# Mutating a nanobody against a DUF413 protein

The target was a DUF413 domain-containing protein from Gammaproteobacteria, or possibly one domain of it.

Target sequence: MSEESFRFGQKRFFDDKNFPRGFSKSGEFTLSEAEILSLYGDTMLAFEAGQLEPETAEEKHFIKVLKHPNKANTKLEHVWVKYTKLTREPKKFHTLNSTSNKRVESVTYSESYNEEVA

Starting nanobody: QVQLVETGGGLVQPGGSLRLSCTASGFTFEDYNMNWVRQAPGKGLEWLSGIISVGGRTYYVDSVKGRFTISRDNAKNTLYLQMNSLQPDDTAVYFCARGYFGSGGKPSPGAYWGQGTQVTVSS

This is the structural model for those sequences.
């Protein structure tokens, strides 16, 4: 059964460039977070691009979160905010108390996996 | 060019069975979630069933659960709907569809579907 509050995407969402072995094998996402991205990522992109109108309160709230990420309050919303931070913000070596070790480690550790993205 | 071609419709007696097929081309079929929808005479579109591209998880509207089975063969770019225990209320044009579908069956912008195949259930 599709989640009636938030529509499934047209296709499985994947990101071969940033996560060539998939979301869960990257070390950045739990299995449940990876499932949310796989099932709903295409829809979330479509909303972000303005290609799809929201139909439910949950979808309408997601549109608000796209504009104001600090208002994320569901697991789906937090996962998308996390995904966009990991893929769209430049990797940088901050000089002011940065916690960039996780991002650097994730890039390094993701390279240790040699399987094709399905 | 995205194309979806439905076949397998026809006339069947109440209680009978039909198997619909949908051959897809013009896109990477295995990457897409696929749906069956129908339109009865004088009615709007009704979403019936969906199948997720990976893992094969399936979803059904309550009125067809237990009677209809969606499946896919990614090697053949083909979607199937096995319909058992057909009743006159199942009479409709059946469409294979790609798009964003909520439980209400509304088409989304950019949805694709074929020409449909007629299913008629009559004694």
């Amino acid at each position: 059964m599709s989640e009636e509050s938030f529509r499934f995407g047209q296709k499985r969402f994947f990101d071969d460039k940033n996560f060539p072995r998939g979301f869960s094998k990257s070390g950045e996402f739990t299995l449940s977070e990876a499932e949310i991205l796989s099932l709903y990522g295409d829809t979330m992109l479509a909303f972000e691009a303005g290609q799809l109108e929201p139909e439910t309160a949950e979808e309408k709230h997601f549109i608000k979160v796209l504009k104001h990420p600090n208002k994320a309050n569901t697991k789906l919303e937090h996962v998308w905010v996390k995904y966009t931070k990991l893929t769209r913000e430049p990797k940088k070596f901050h000089t002011l108390n940065s916690t960039s070790n996780k991002r650097v480690e994730s890039v390094t550790y993701s390279e240790s996996y040699n399987e094709e993205v399905a | 060019q995205v194309q979806l071609v439905e076949t397998g419709g026809g006339l069947v007696q109440p209680g009978g069975s039909l198997r619909l097929s949908c051959t897809a081309s013009g896109f990477t079929f295995e990457d897409y979630n696929m749906n069956w929808v129908r339109q009865a005479p004088g009615k709007g579109l009704e979403w019936l069933s969906g199948i997720i591209s990976v893992g094969g998880r399936t979803y059904y509207v309550d009125s067809v659960k237990g009677r209809f089975t969606i499946s896919r063969d990614n090697a053949k770019n083909t979607l199937y709907l096995q319909m058992n225990s057909l009743q006159p209320d199942d009479t409709a044009v059946y469409f294979c569809a790609r798009g964003y579908f909520g439980s209400g069956g509304k088409p989304s912008p950019g949805a694709y579907w074929g020409q449909g195949t007629q299913v008629t259930v009559s004694s």

The site combined a target loop, R7 to R12, with the helical residues L39, D42, T43 and A46 and nearby L52 and E55. Each chain is numbered sequentially, without an antibody scheme. All structures and binding effects here were computed, not measured. Each mutant was compared with the parent sequence, meaning the best design up to that point.

## CDR1 and CDR3 around target Q10

The first mutant combined D31->G, Y32->R and G102->A. Binder Y32 had rested against target Q10 and K11, while D31 grazed target K11 and R12, and G102 grazed target R7. The mutant was a far poorer predicted binder and had no reliable placement. Exchanging an aromatic ring for a positive charge beside a basic loop may have contributed.

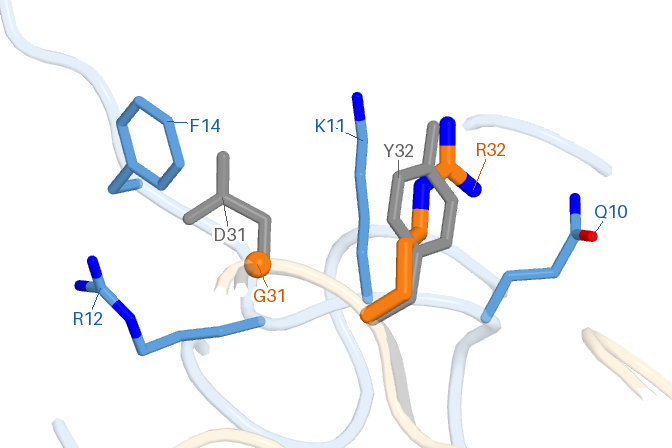
Y32->R and D31->G are overlaid on the parent pose near target Q10, K11 and R12, with old side chains gray, new ones orange and target residues blue. These views use one predicted model apiece and draw its polar contacts as dashes; the discussion ignores those that don't recur across predictions.

Next came S53->P, Y100->L, G105->K and P109->K. Binder Y100 had lain against target G9, Q10, D42, T43, A46 and L52, hydrogen bonding to Q10 and D42; the other three made little or no contact. This set underperformed badly in silico, with no convincing binding mode. Leucine perhaps could not bridge loop and helix as the ring had.

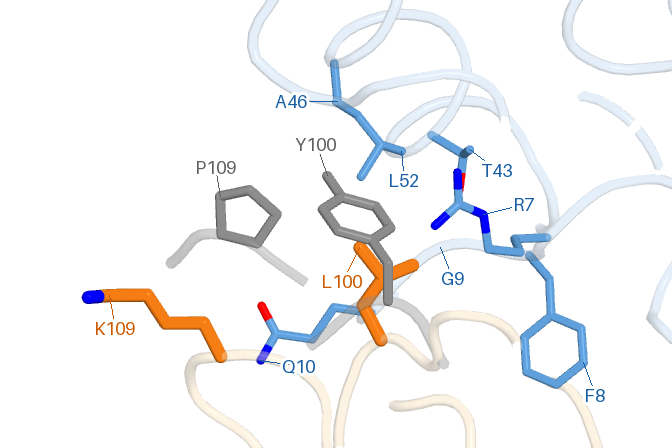
Y100->L and P109->K are shown with target Q10, T43, A46 and L52.

Another mutant carried S53->E, G99->Y, Y100->V and S103->N. Beyond the tyrosine's broad contacts, binder S103 had leaned on target E4, while S53 and G99 skimmed the loop. The combination was predicted to be strongly deleterious. Its position was uncertain, plausibly because valine was too short to replace tyrosine, though no mutation was isolated.

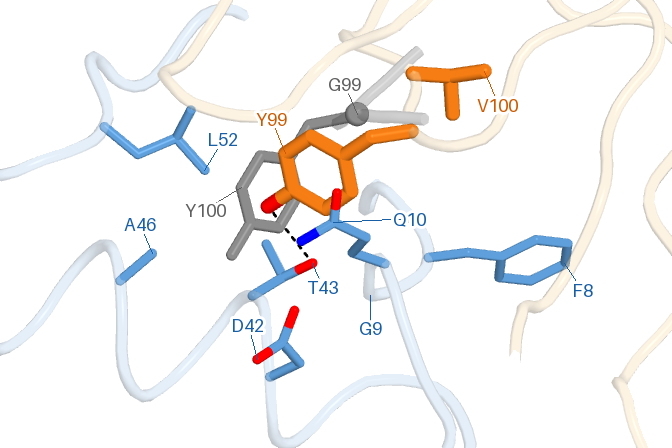
Y100->V and G99->Y are shown with target G9, Q10, D42 and T43.

Y100->V was also combined with Y32->L, N33->W and S53->D. Alongside the two packed tyrosines, binder N33 had hydrogen bonded to the backbone of target G9 and Q10. The result was far inferior by the score, and no dependable complex emerged. Three contacting side chains had changed at once, so any could have been responsible.

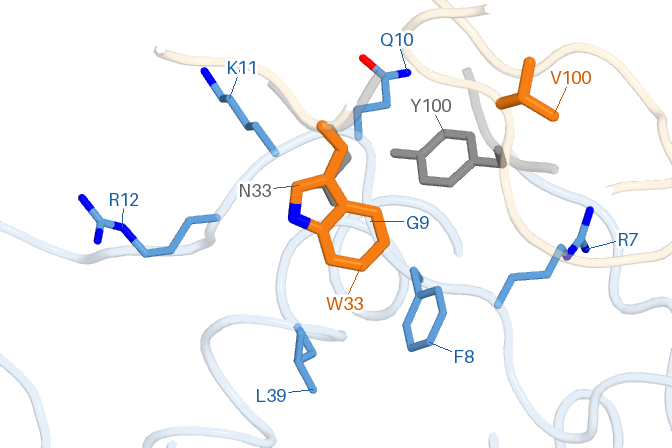
Y100->V and N33->W appear beside the target loop from R7 to R12.

## CDR3 between target F8 and E55

G99->F altered a binder glycine that only brushed target Q10. It gave a better predicted binder and became the parent sequence. The ring itself hardly met the target, but binder D31 gained a salt bridge to target R12, and binder F101 settled against target F8. Replacing a flexible glycine may have helped indirectly by shaping CDR3.

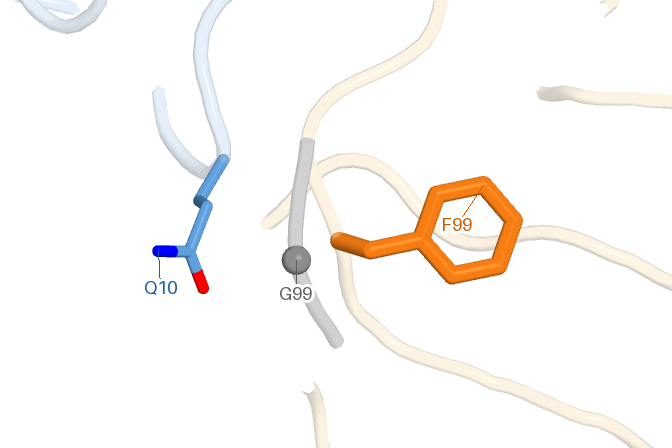
G99->F is shown beside target Q10.

R57->K, F99->P, G104->I and K106->R followed. Binder R57 had formed a salt bridge with target E35; the others lightly touched target Q10, E4 and E55, respectively. The mutant outperformed its parent in silico, and all four mutations were kept. In a shifted pose, the E35 bridge was gone, but binder R106 paired with target E55, and I104 lay against target E4 and F8. Binder F101 gained target G9, Q10 and D42 as Y100 lost target R7 and G9. The gains presumably outweighed the losses.

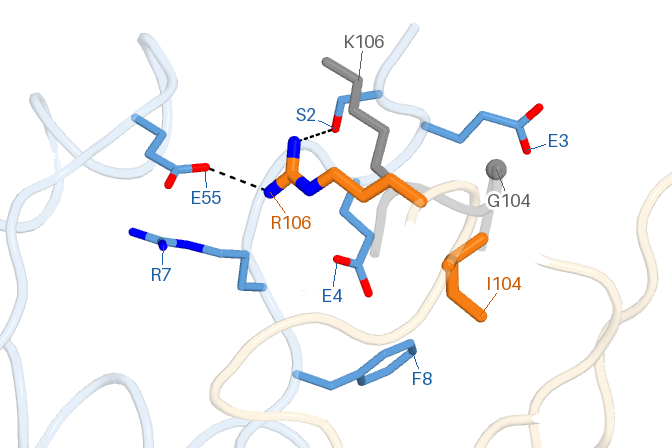
G104->I and K106->R are overlaid in the new pose near target E4, F8 and E55.

The next mutant introduced N33->K, V54->N, F101->H and G102->E. Binder N33 and G102 had hydrogen bonded to the target loop's backbone, V54 had touched target R12, S38 and L39, and F101 had spanned loop and helix. These mutations were expected to hurt greatly, and the binder could not be placed with confidence. Polar replacements may have spoiled the nonpolar packing.

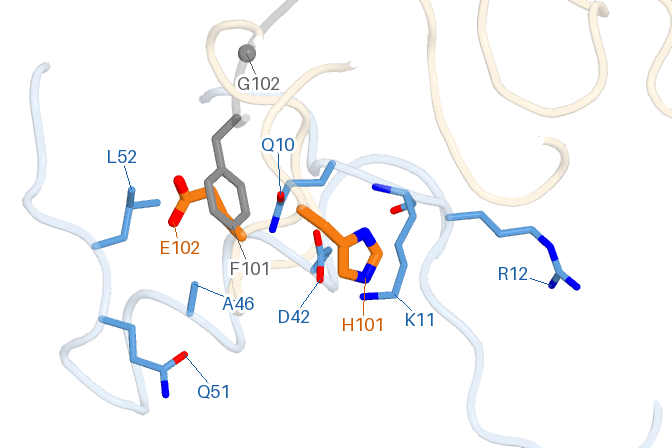
F101->H and G102->E are overlaid on the parent pose near target Q10, D42, A46 and L52.

P99->L, I104->Y and P107->I were made together. Binder P99 had grazed target Q10, I104 had contacted target E4 and F8, and P107 had no steady partner. Superior by the score, this mutant became the parent sequence. The pose moved again: binder Y100 recovered target R7 and G9, and N33 regained its packing against target Q10. The new side chains made little or no contact, suggesting an effect on loop conformation.

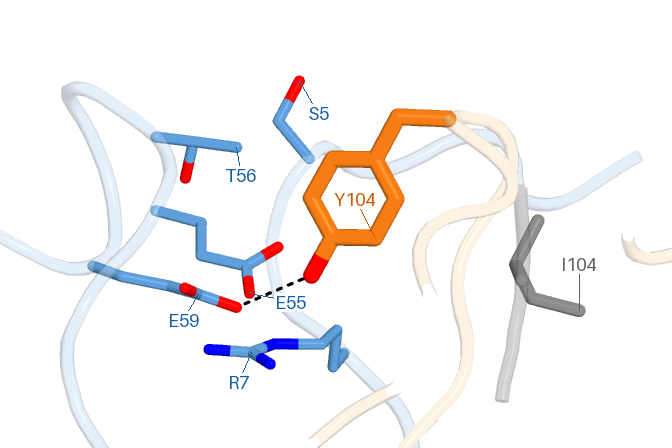
I104->Y is overlaid in the new pose near target R7, E55 and E59.

Y104->I then reverted a single residue, which had only skimmed target E55. The reversion was predicted to be highly deleterious. Isoleucine met target F8, and binder F101 gained target G9 and Q10 while Y100 lost target R7 and G9. In this background, tyrosine apparently favored the arrangement centered on binder Y100, even though isoleucine had belonged to an earlier improvement.

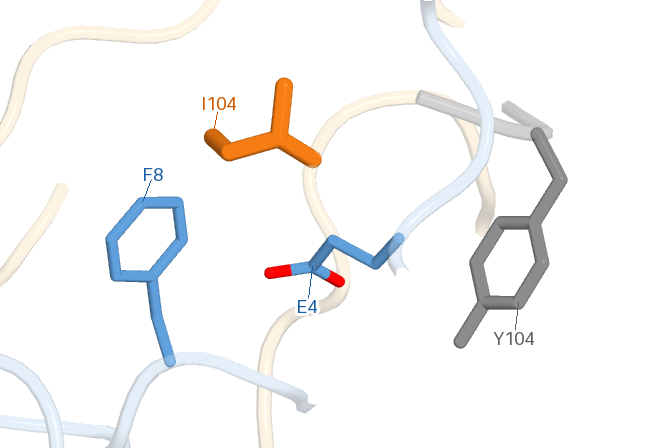
Y104->I is overlaid in the new pose beside target E4 and F8.

G102->W enlarged a binder residue that had brushed target R7. The mutant was a much poorer predicted binder. Tryptophan packed against target F8 and hydrogen bonded to the loop backbone, but the pose shifted and binder Y100 lost its packing with target R7, G9 and D42. The added contacts probably displaced more valuable ones.

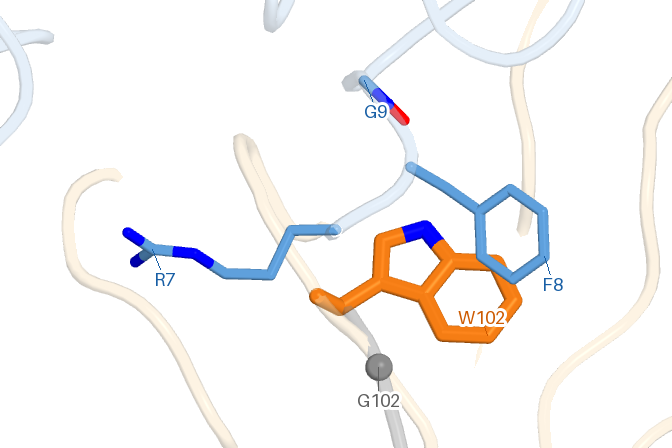
G102->W is overlaid in the new pose beside target R7, F8 and G9.

## CDR2 and CDR3 around target F8

I52->L changed a binder side chain that sat against target F8 and L39. It was predicted to be roughly neutral and was not carried forward. Leucine kept both contacts, suggesting that this hydrophobic patch accepted either isomer.

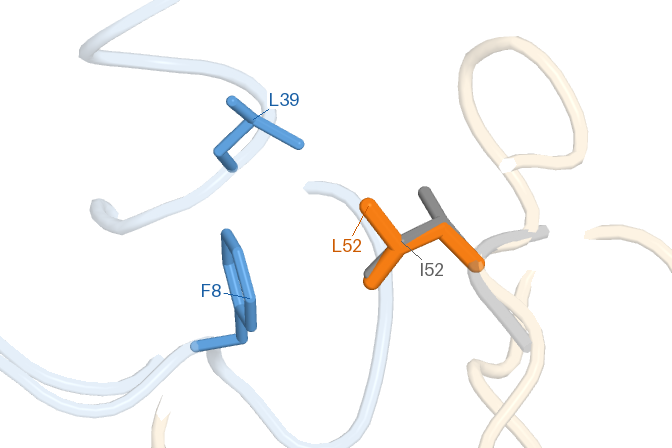
I52->L is shown with target F8 and L39.

Y59->F, Y100->V and F101->T changed three aromatics. Binder Y59 and F101 had both pressed against target F8, while Y100 bridged loop and helix. The mutant underperformed severely in silico. In the altered pose, binder F59 still reached target F8, but V100 merely grazed target Q10, and T101 moved to target G9 and T43. Losing the two CDR3 rings seemed the likelier cause.

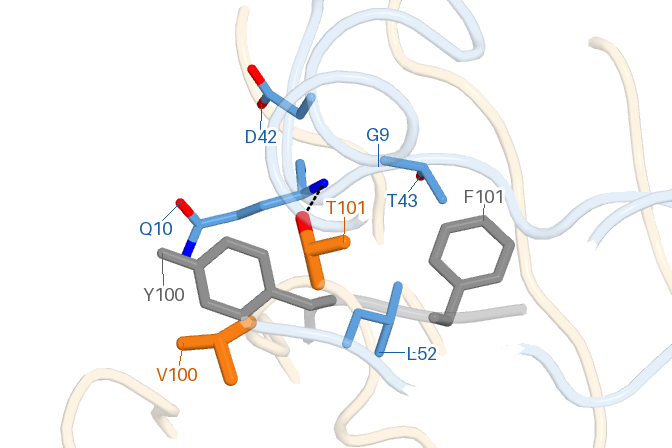
Y100->V and F101->T are overlaid in the new pose near target G9, Q10 and T43.

Another set comprised I52->V, F101->E and S103->T. Binder I52 and F101 had shared target F8, whereas S103 had no lasting contact. It was far inferior by the score and lacked a trustworthy pose. A carboxylate would plausibly suit that nonpolar ring poorly, and the shorter valine may have loosened the packing further.

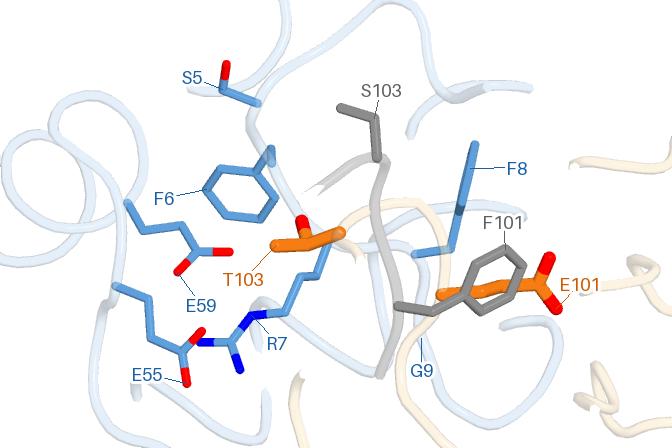
S103->T and F101->E are overlaid on the parent pose near target R7, F8 and E55.

S53->Y, F101->Q and A111->L came next. Binder F101 had held target F8 through packing and a backbone hydrogen bond; the other two grazed target R12 and Q10, respectively. Together the mutations were expected to hurt substantially. Binder Y53 gained target R12, S38 and L39, L111 made no steady contact, and Q101 stayed against target F8 without the hydrogen bond. Losing that bond or the ring may have mattered, but the contacts did not settle the cause.

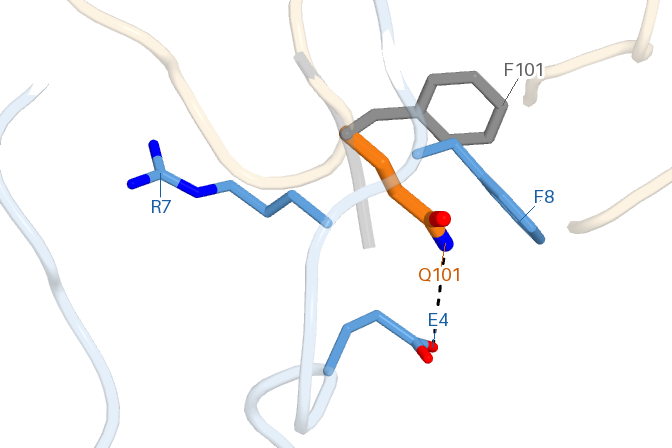
F101->Q is shown with target E4, R7 and F8.

## The target's loop, helix and E55 edge

N33->G, S53->T, Y59->D and Y100->V spanned all three CDRs. Binder N33 had bonded to the target loop, S53 had brushed target R12, Y59 had met target F8, and Y100 had covered the site's center. The mutant was a far poorer predicted binder, with no credible placement. Every mutant containing V100 had fared similarly, although always with accompanying mutations.

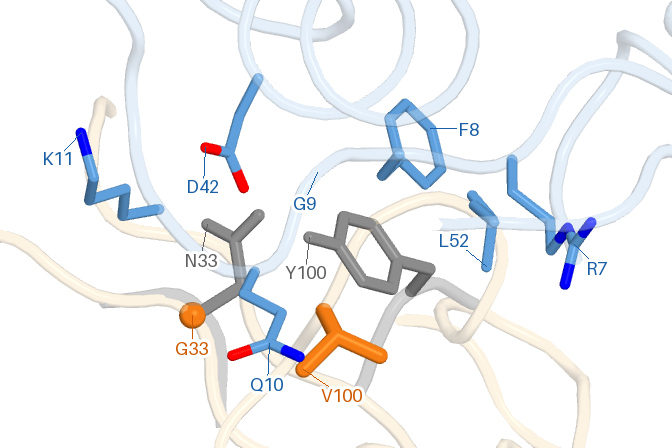
Y100->V and N33->G are overlaid on the parent pose near target G9, Q10 and D42.

L99->D, Y104->I and R106->K were confined to CDR3. Binder L99 had skimmed target G9 and Q10, while R106 rested on target E55 and Y104 grazed it. This combination was predicted to be strongly deleterious. Binder K106 formed a salt bridge with target E55, but the pose shifted and Y100 again lost target R7 and G9. The resemblance to Y104->I alone suggested a shared cause.

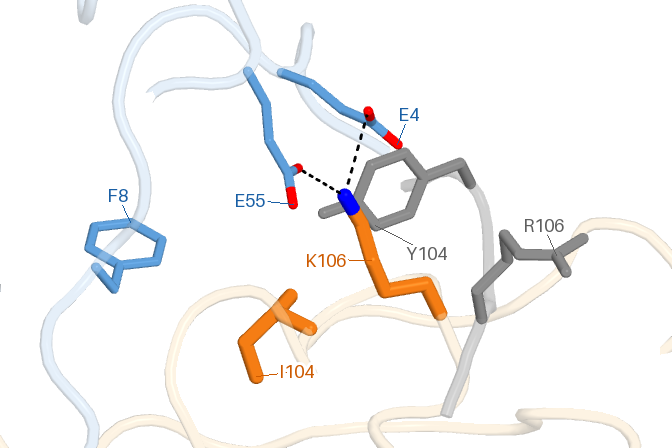
R106->K and Y104->I are overlaid in the new pose near target E4, F8 and E55.

Y100->F removed just the hydroxyl from the residue touching target R7, G9, Q10, D42, T43, A46 and L52. It underperformed by a wide margin in silico. Phenylalanine kept all these contacts except R7. The hydroxyl may have supplied reach or polar interactions, although the starting design's hydrogen bonds at this position were not evident in the parent sequence, so the contacts only partly explained the drop.

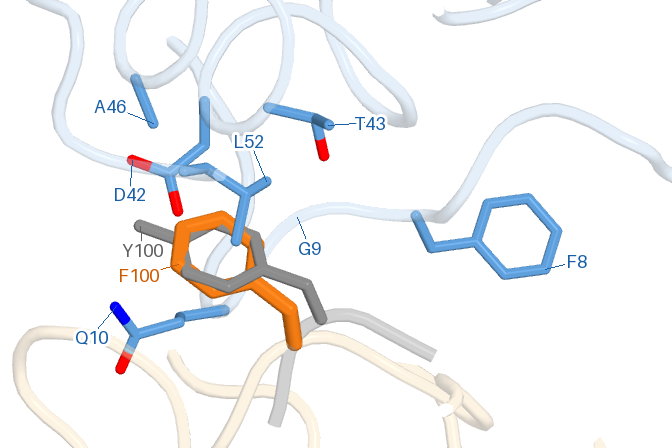
Y100->F is shown with target Q10, D42, T43 and L52.

## The interface as a whole

The best design carried R57->K, G99->L, G104->Y, K106->R and P107->I. It was a far better predicted binder than the starting nanobody, with an interface modelled at moderate confidence.

Final sequence: QVQLVETGGGLVQPGGSLRLSCTASGFTFEDYNMNWVRQAPGKGLEWLSGIISVGGKTYYVDSVKGRFTISRDNAKNTLYLQMNSLQPDDTAVYFCARLYFGSYGRISPGAYWGQGTQVTVSS

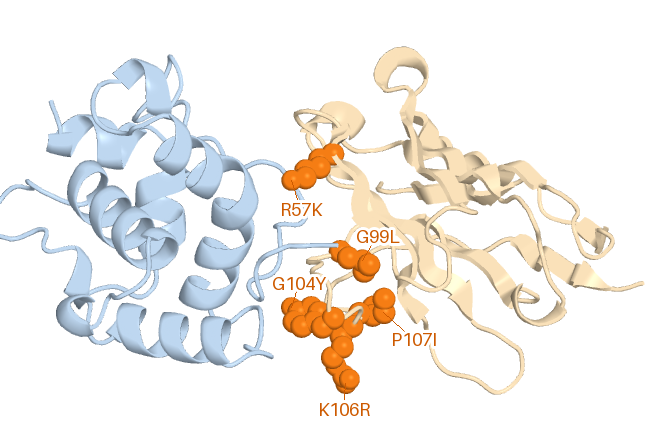
The final complex is shown with the target pale blue, the binder pale orange and side chains that differ from the start as orange spheres.

The predictions favored tyrosine at binder position 100, spanning the target's loop and helix, where even phenylalanine fell short. They also favored tyrosine over isoleucine at 104 in the final background, and something other than glycine at 99, both probably for loop shape. Target F8 was best surrounded by nonpolar groups: isoleucine or leucine at binder position 52 and, on evidence from combined mutations only, rings at 59 and 101.

Along the target loop, the favored design kept an acidic D31 opposite target R12, an aromatic Y32 against target Q10 and K11, and a small polar N33 bonding to the backbone. Binder V54 and R106 met target R12 and E55, respectively. None of these five was tested alone. The predictions argued against tryptophan at binder position 102, against combinations putting small or polar replacements at 100 and 101, and generally against gaining new contacts at the expense of binder Y100.